A binder for this site had to cover exposed leucine, valine and alanine side chains on a largely helical surface while accommodating the acidic residues at its edges. Burying nonpolar surface is favorable, but burying a charge without a partner is costly. The target was a plasmid stabilisation system protein from Moraxella, and the binder was a nanobody, numbered sequentially rather than by an antibody scheme.

Target sequence: MPQLKLSQNAVANLAELDLSAAALDKLSKAFDLVCVFPNAGQLSERAKEQGENMREKSVRVGKRGYSFLYYHNQNHDEIVVLAVKASRQNIFNILD

Starting nanobody: EVQLVESGGGLVQAGGSLRLSCVASGITLSDSGNAWYRQPPGNERDWVATIYEDKPNYADSVKGRFTVSRDNAKNTLYLQMNSLEPEDTATYYCWDFNNRIWGQGTLVTVSS

Predicted starting complex, target first:
């Protein structure tokens, strides 16, 4: 099972988001999920264009949404979280 | 073993001050971002302050009264709380973003 790594950018994002304790817990559980299932997130639009293995996973906490960008570094058996953001999008609007 | 241990809580009168400490073992705080949260009786655990790369950030309700700081040599996170109000009564927890762990909490009671 890959080890989870947060990049310095991801830590900075988390520190700036004013996360509730519930949001921290749900994000932490989602980080664990992608360690168990590295392909659980959707392949990001950048990865689709460039053939890279970057994925995005969304997390809902009440009426608020968050998402994080990650990739599986297979050479070191790591899941690396690159960024975290708040999300307010309707999924259908984003896909088009 | 990895743990965060808070201390410094107690009973204080409104207008008073307290300094909370959070000592880390098994992890290094300076590699991470760290935060204080608090849980008032019967309520949700709320964000208080975060420090990352020596840059603090605060909830509006505590700005100007609370100061978060870190002593990397002692692997300790601090919260200096001044001008305490009864609404500051809560159990205070520290959090480490890299390791995603909570401390056990320290109770602060502010009497009027």
């Amino acid at each position: 099972m890959p080890q989870l790594k947060l990049s310095q950018n991801a830590v900075a994002n988390l520190a700036e988001l004013d996360l509730s304790a519930a949001a921290l817990d749900k994000l932490s559980k989602a980080f664990d999920l992608v360690c168990v299932f590295p392909n659980a997130g959707q392949l990001s639009e950048r990865a689709k264009e460039q053939g890279e293995n970057m994925r995005e996973k969304s997390v809902r906490v009440g009426k608020r949404g968050y998402s994080f960008l990650y990739y599986h570094n297979q050479n070191h058996d790591e899941i690396v979280v690159l960024a975290v953001k708040a999300s307010r999008q309707n999924i259908f609007n984003i896909l088009d | 073993e990895v743990q965060l241990v808070e201390s410094g809580g107690g009973l204080v009168q409104a207008g008073g001050s307290l300094r909370l400490s959070c000592v880390a073992s098994g992890i290094t705080l300076s590699d991470s971002g760290n935060a204080w949260y608090r849980q008032p009786p019967g309520n949700e655990r709320d964000w208080v302050a975060t420090i990352y790369e020596d840059k603090p950030n605060y909830a509006d309700s505590v700005k100007g009264r609370f100061t978060v700081s870190r002593d990397n040599a002692k692997n300790t996170l601090y919260l200096q709380m001044n001008s305490l109000e009864p609404e500051d009564t809560a159990t205070y927890y520290c959090w480490d973003f890299n390791n995603r762990i909570w401390g056990q909490g320290t109770l602060v009671t502010v009497s009027s």

Every structure and binding effect described here was computed, and none was measured. Each step made substitutions in the parent sequence, the best nanobody up to that point, and was judged against it.

Step 1 combined D31E/T50L/N98Y. T50 in CDR2 rested on target A15, while D31 in CDR1 grazed target Q8 and N98 in CDR3 grazed target L6 and V11. The variant was predicted to bind far worse. It could not be placed reliably on the target, so the cause was unclear, although all the new side chains were larger.

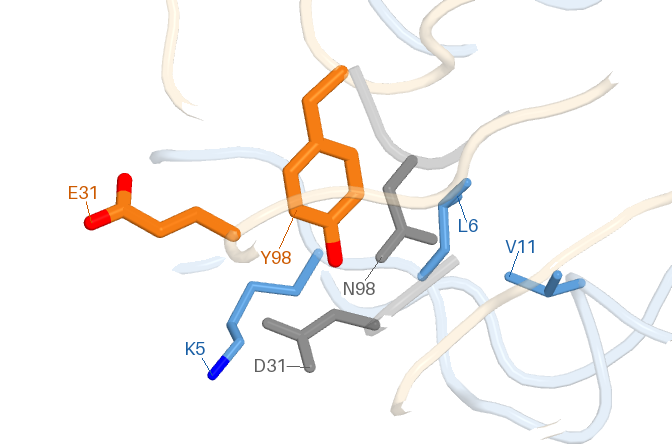
N98Y and D31E near target K5, L6 and V11, with old side chains gray, new ones orange and target residues blue. Throughout, dashed lines are the polar contacts of just the one model drawn; a bond that most other predictions lack is treated as absent in the text.

Step 2 tried N98K alone, replacing the asparagine that skimmed target L6 and V11. This was predicted to strengthen binding, and it became the parent sequence. K98 lay against target V11, probably using its methylene groups as nonpolar surface. That apparently outweighed the loss of the Y52 hydrogen bond to the target's Q8 backbone and of R100's contact with target L4.

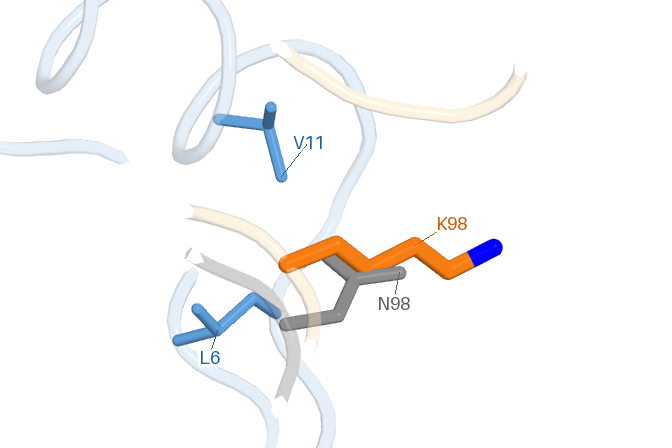
N98K beside target L6 and V11.

Step 3 made G33A/Y52H. G33 in CDR1 only brushed target V11, and Y52 in CDR2 covered target V11, A12 and A15. The pair was expected to help and was carried forward. A33 lightly touched target V11 and A15, H52 kept target A12 and A15, and D31 gained a backbone hydrogen bond to target Q8. An added methyl and a smaller ring may have fitted the helix better, but their contributions were not separated.

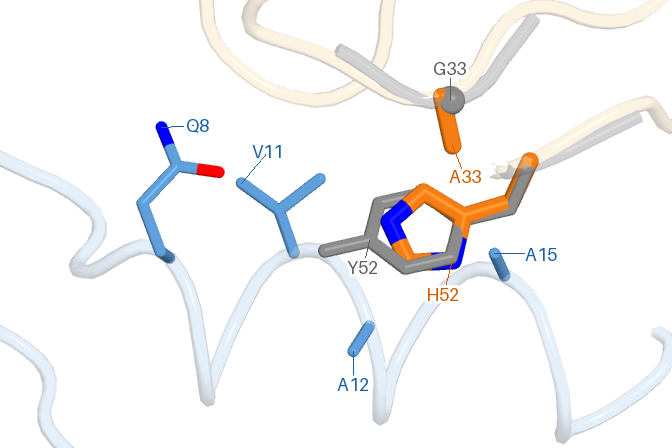
Y52H and G33A with target Q8, V11, A12 and A15.

In step 4, D31N/T50V/R100K altered the backbone partner of target Q8, the threonine on target A15, and a CDR3 arginine that touched target L4, hydrogen-bonded to S28 and formed a salt bridge with D32. Predicted binding weakened sharply. V50 still met target A15, but N31 lost steady contact. K100 kept the salt bridge and touched target S28 without hydrogen-bonding to it, suggesting that charge alone did not replace arginine.

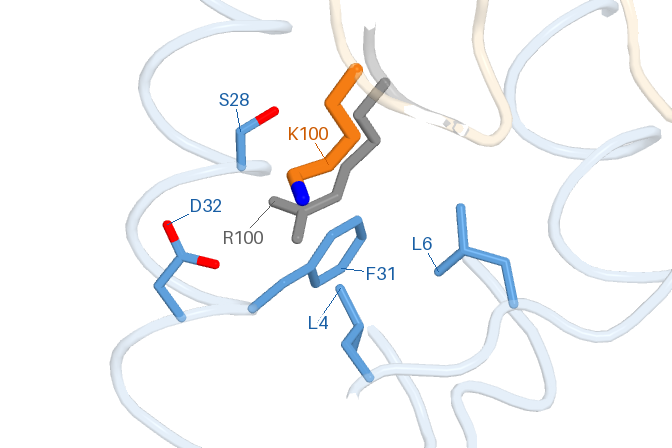
R100K among target L4, L6, S28, F31 and D32.

Step 5, A33V, enlarged the side chain that grazed target V11 and A15. The result was a much poorer predicted binder. V33 pressed more closely on both, while the hydrogen bond from the binder's N57 to target D18 disappeared. A branched side chain probably shifted the neighboring contacts, so closer packing at one spot was no net gain.

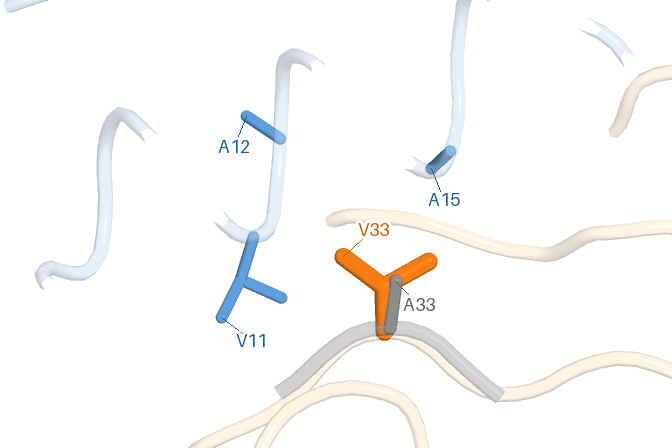
A33V facing target V11, A12 and A15.

Step 6 introduced T50L/W95F/F97A. T50 sat on target A15, and in CDR3, W95 contacted target L24 while F97 spanned target L14, A15 and L24. These substitutions were expected to hurt badly. No dependable complex emerged; shrinking both aromatics may have left the hydrophobic patch poorly covered, though T50L could also have contributed.

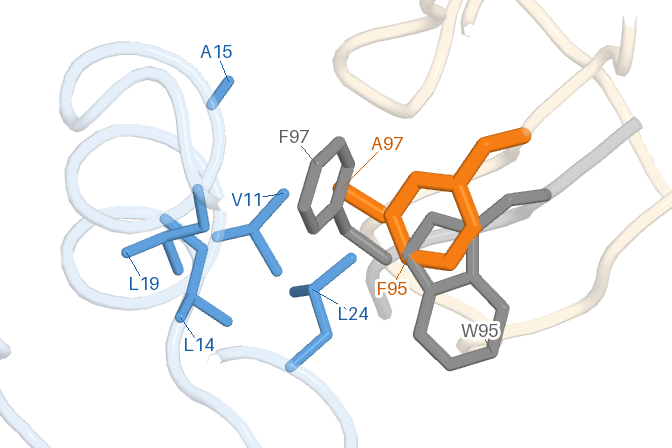
F97A and W95F with target L14, A15, L19 and L24.

Step 7 isolated T50W, at the threonine resting on target A15. It was predicted to weaken binding greatly. W50 touched target A15 and E16 and hydrogen-bonded to the A15 backbone and D18. However, H52 lost target A15 and N57 lost target D18, so the indole seemed to gain its contacts at its neighbors' expense.

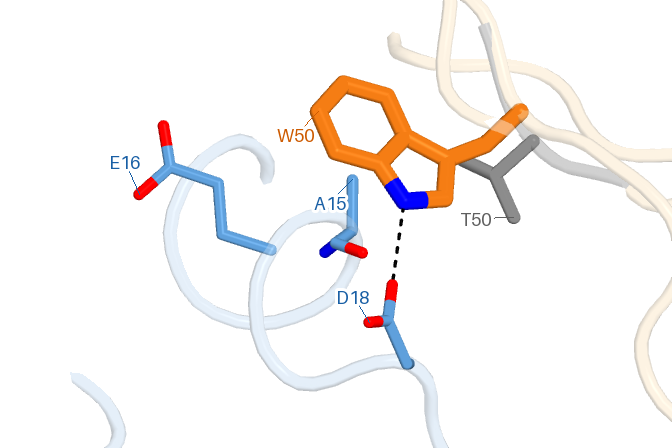
T50W beside target A15, E16 and D18.

Step 8 tested H52K/K98S/R100F, replacing the histidine on target A12 and A15, the lysine on target V11, and the arginine bonded to target S28 and D32. Predicted binding was essentially unchanged, and the parent sequence stayed. K52 kept only target A12 and S98 made glancing contacts, but F100 spread across target L6, L14, L24, L27, S28 and F31. Nonpolar burial there may have offset the lost polar bonds.

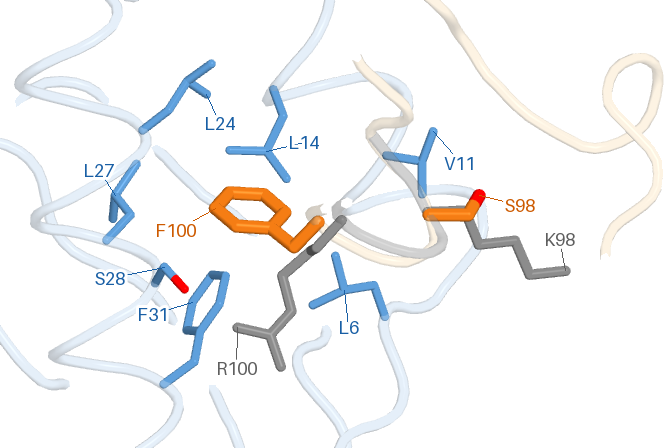
R100F and K98S with target L6, V11, L14, L24, L27, S28 and F31.

Step 9 placed aliphatic side chains, T50M/W95M/R100L, at the contacts with target A15, L24 and the S28/D32 pair, respectively. The variant was predicted to bind worse. The methionines kept their positions' partners and L100 reached target L6, S28 and F31, but the arginine's polar bonds vanished. H52 and N57 lost the same contacts as with T50W, hinting again at crowding.

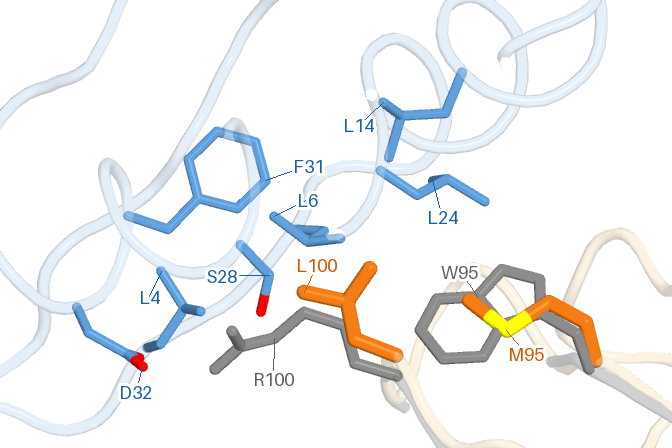
R100L and W95M near target L4, L6, L24, S28, F31 and D32.

Step 10, A33L/T50Y, enlarged two small residues that both bordered target A15. A steep drop in binding was predicted. The model found no convincing arrangement, consistent with the crowding inferred earlier at each position.

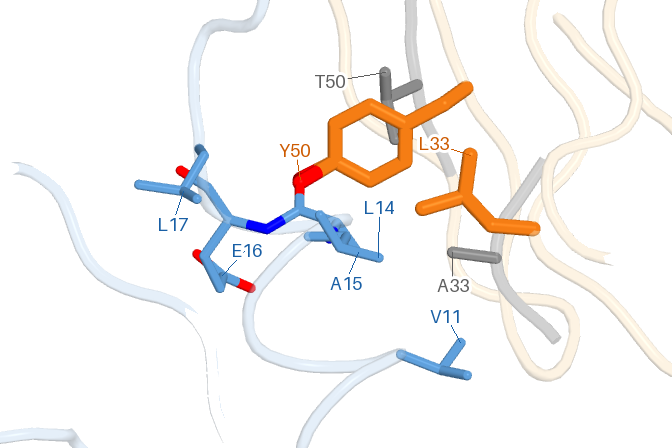
T50Y and A33L near target V11, L14, A15 and E16.

In step 11, A33M/R100E replaced the alanine near target V11 and A15 and the arginine paired with target D32. This was a far poorer predicted binder, with no reliable placement. Glutamate would probably repel target D32, and methionine may have been too large at position 33.

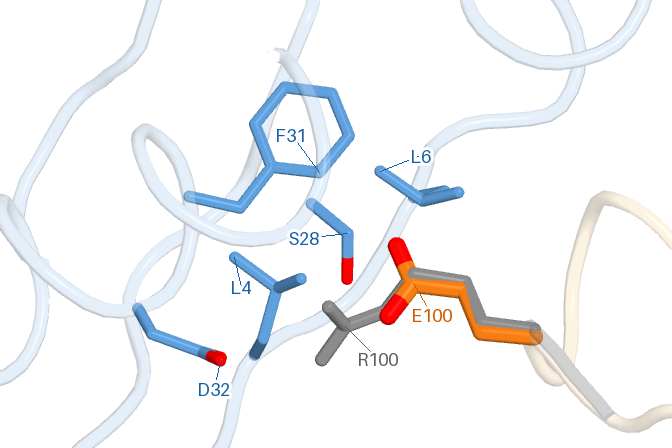
R100E laid onto the parent's pose, near target L4, S28, F31 and D32.

Step 12 applied F97L/K98G/R100L to the CDR3 residues covering target L14, A15 and L24, touching target V11, and bonding to target S28 and D32. The set was expected to hurt severely. Its position on the target was uncertain, plausibly because so much of the loop's contact chemistry was removed together.

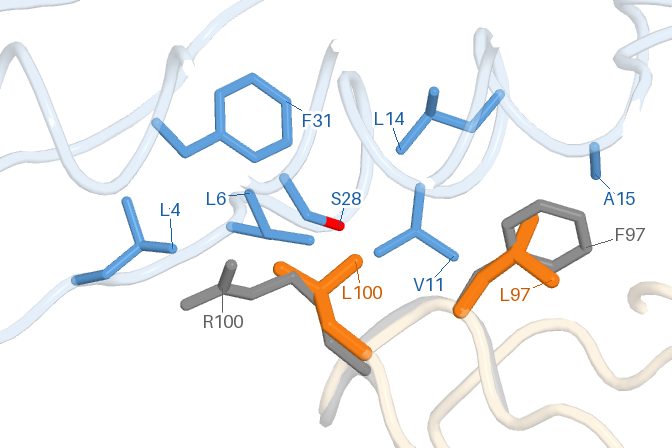
F97L and R100L with target L6, V11, L14, A15, S28 and F31.

Step 13 made E53G, at a CDR2 residue with no lasting target contact. It was predicted to make little difference and was not kept. G53 also stayed clear of the target. The binder's K55 gained a salt bridge with target E16, but such exposed ion pairs often contribute little.

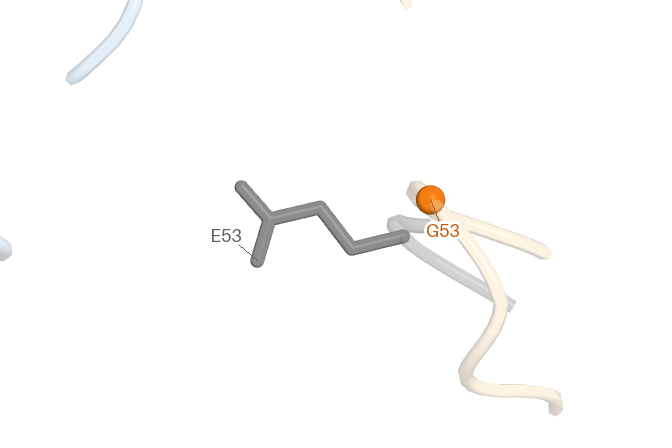
E53G, with no target residue close enough to draw.

Step 14 paired T50D/K98Y, at the contacts with target A15 and V11. The variant was predicted to bind much worse, and no trustworthy complex was obtained. Aspartate would have put a negative charge against an alanine and near target E16 and D18, although the tyrosine could have shared the blame.

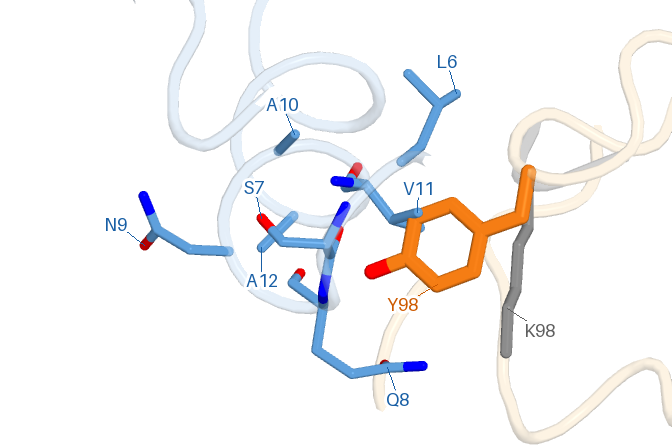
K98Y laid onto the parent's pose, near target L6, Q8 and V11.

Step 15 brought S32G/T50Q/F97Y. S32 in CDR1 skimmed target V11, T50 met target A15, and F97 covered target L14, A15 and L24. Together they were predicted to weaken binding substantially. Y97 kept the ring's contacts and Q50 hydrogen-bonded to the target's A15 backbone, but G32 lost touch. The binder's D31, W47 and H52 lost target Q8, D18 and A15, respectively, suggesting a disturbed fit around CDR1 and CDR2.

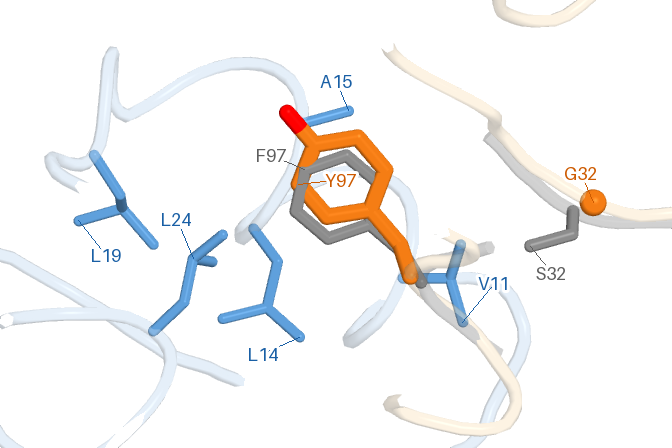
F97Y and S32G with target V11, L14, A15 and L24.

Step 16, H52L/F97L, exchanged the rings lying on target A12 and A15 and on target L14, A15 and L24. The outcome was a far poorer predicted binder that could not be positioned with confidence. Branched leucines may have matched this surface less well than flat rings.

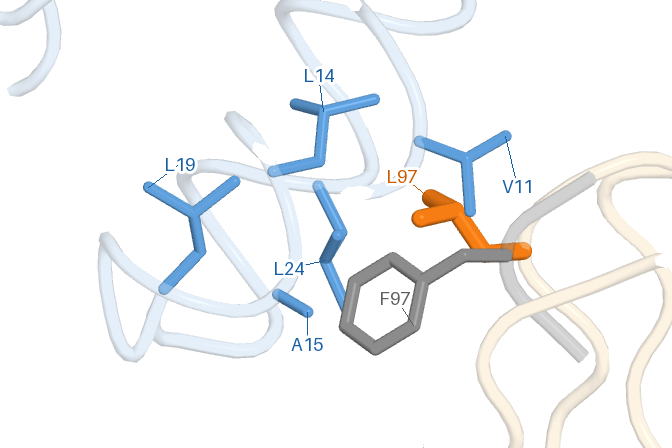
F97L near target V11, L14, A15 and L24.

Step 17 combined T28I/N34Q/N57R. The binder's T28 and N34 in CDR1 had no steady target contact, and N57 in CDR2 hydrogen-bonded to target D18. The variant was predicted to bind better and became the parent sequence. I28 and Q34 remained away from the target, while R57 lay along target E16 and hydrogen-bonded to the A15 and L17 backbone. W102 gained a hydrogen bond to target D25, and W47 lost target D18. Arginine suits exposed carbonyls at a helix end, making it a plausible contributor, but it was not tested alone.

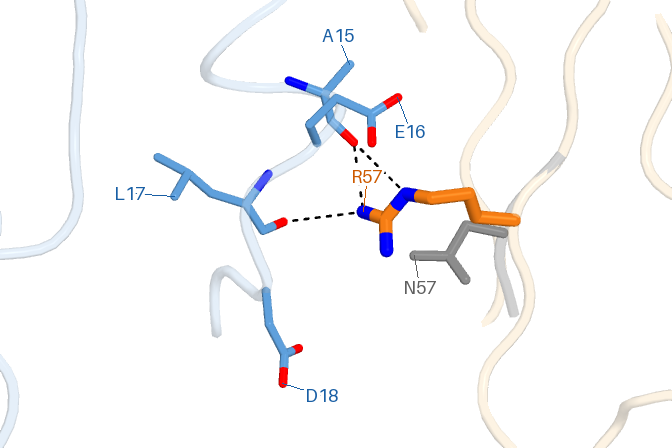
N57R with target A15, E16, L17 and D18.

Step 18 tried W95E/R100Y. W95 touched target L24, and R100 contacted target L4, L6 and F31 while bonding to S28 and D32. The pair was expected to hurt greatly, and it yielded no credible complex. A carboxylate against leucine was a likely cost, alongside the missing salt bridge.

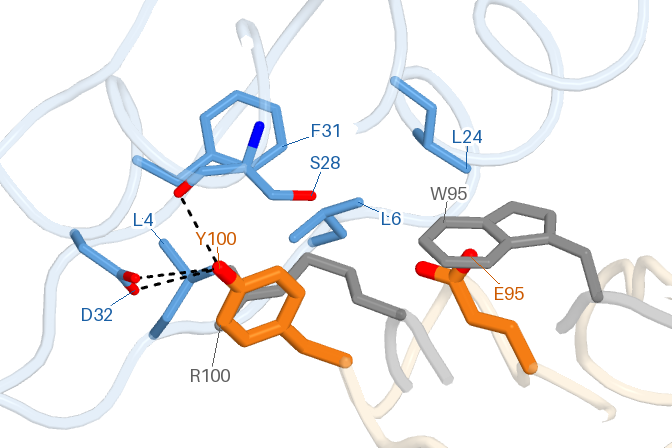
R100Y and W95E with target L4, L6, L24, S28, F31 and D32.

Step 19 made W95T/F97Y, at the aromatics sharing target L24. Predicted binding stayed about level, and the parent sequence was retained. T95 only grazed target L24, while Y97 kept target L14, A15 and L24. This suggested that tryptophan was dispensable when position 97 carried a tyrosine ring.

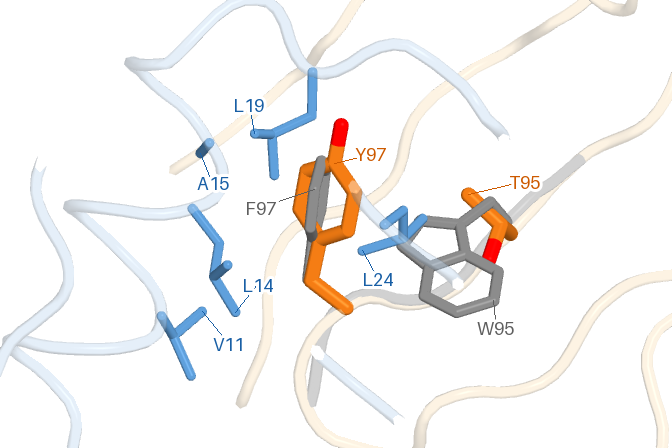
F97Y and W95T near target L14, A15, L19 and L24.

The best design was the step 17 variant, carrying T28I/G33A/N34Q/Y52H/N57R/N98K. It was predicted to bind far better than the starting nanobody, with a confidently modelled interface.

Final nanobody: EVQLVESGGGLVQAGGSLRLSCVASGIILSDSAQAWYRQPPGNERDWVATIHEDKPRYADSVKGRFTVSRDNAKNTLYLQMNSLEPEDTATYYCWDFKNRIWGQGTLVTVSS

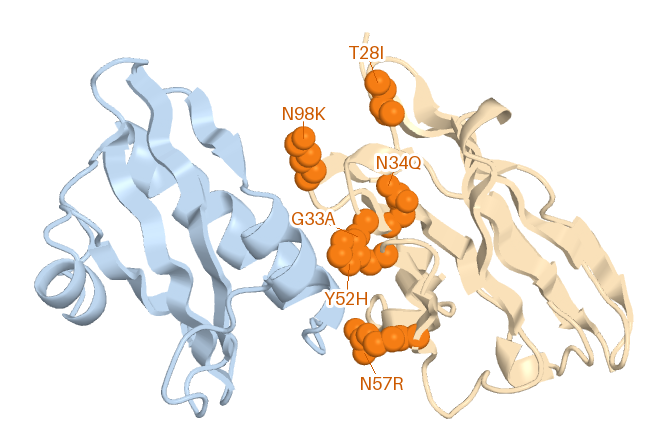
The final complex, with the target pale blue, the binder pale orange and the side chains that differ from the start as orange spheres.

For this target, the predictions favored an aromatic ring at binder position 97 over target L14, A15 and L24, supported by W95 and by framework Y37, R45 and W102 around target A21 and L24. Position 95 was more flexible, tolerating threonine alongside Y97. At position 100 they favored arginine for its bonds to target S28 and D32, though phenylalanine broke even in one combination. Lysine at 98 suited target V11, and the improved designs included histidine at 52 against target A12 and A15 and arginine at 57 reaching the target's backbone.

The predictions also favored keeping A33 and T50 small beside target A15. Every variant that replaced either fared worse, although only A33V and T50W were tested alone. Extra bulk there was best avoided, as were, more tentatively, acidic residues at 50, 95 or 100 and loss of the ring at 97.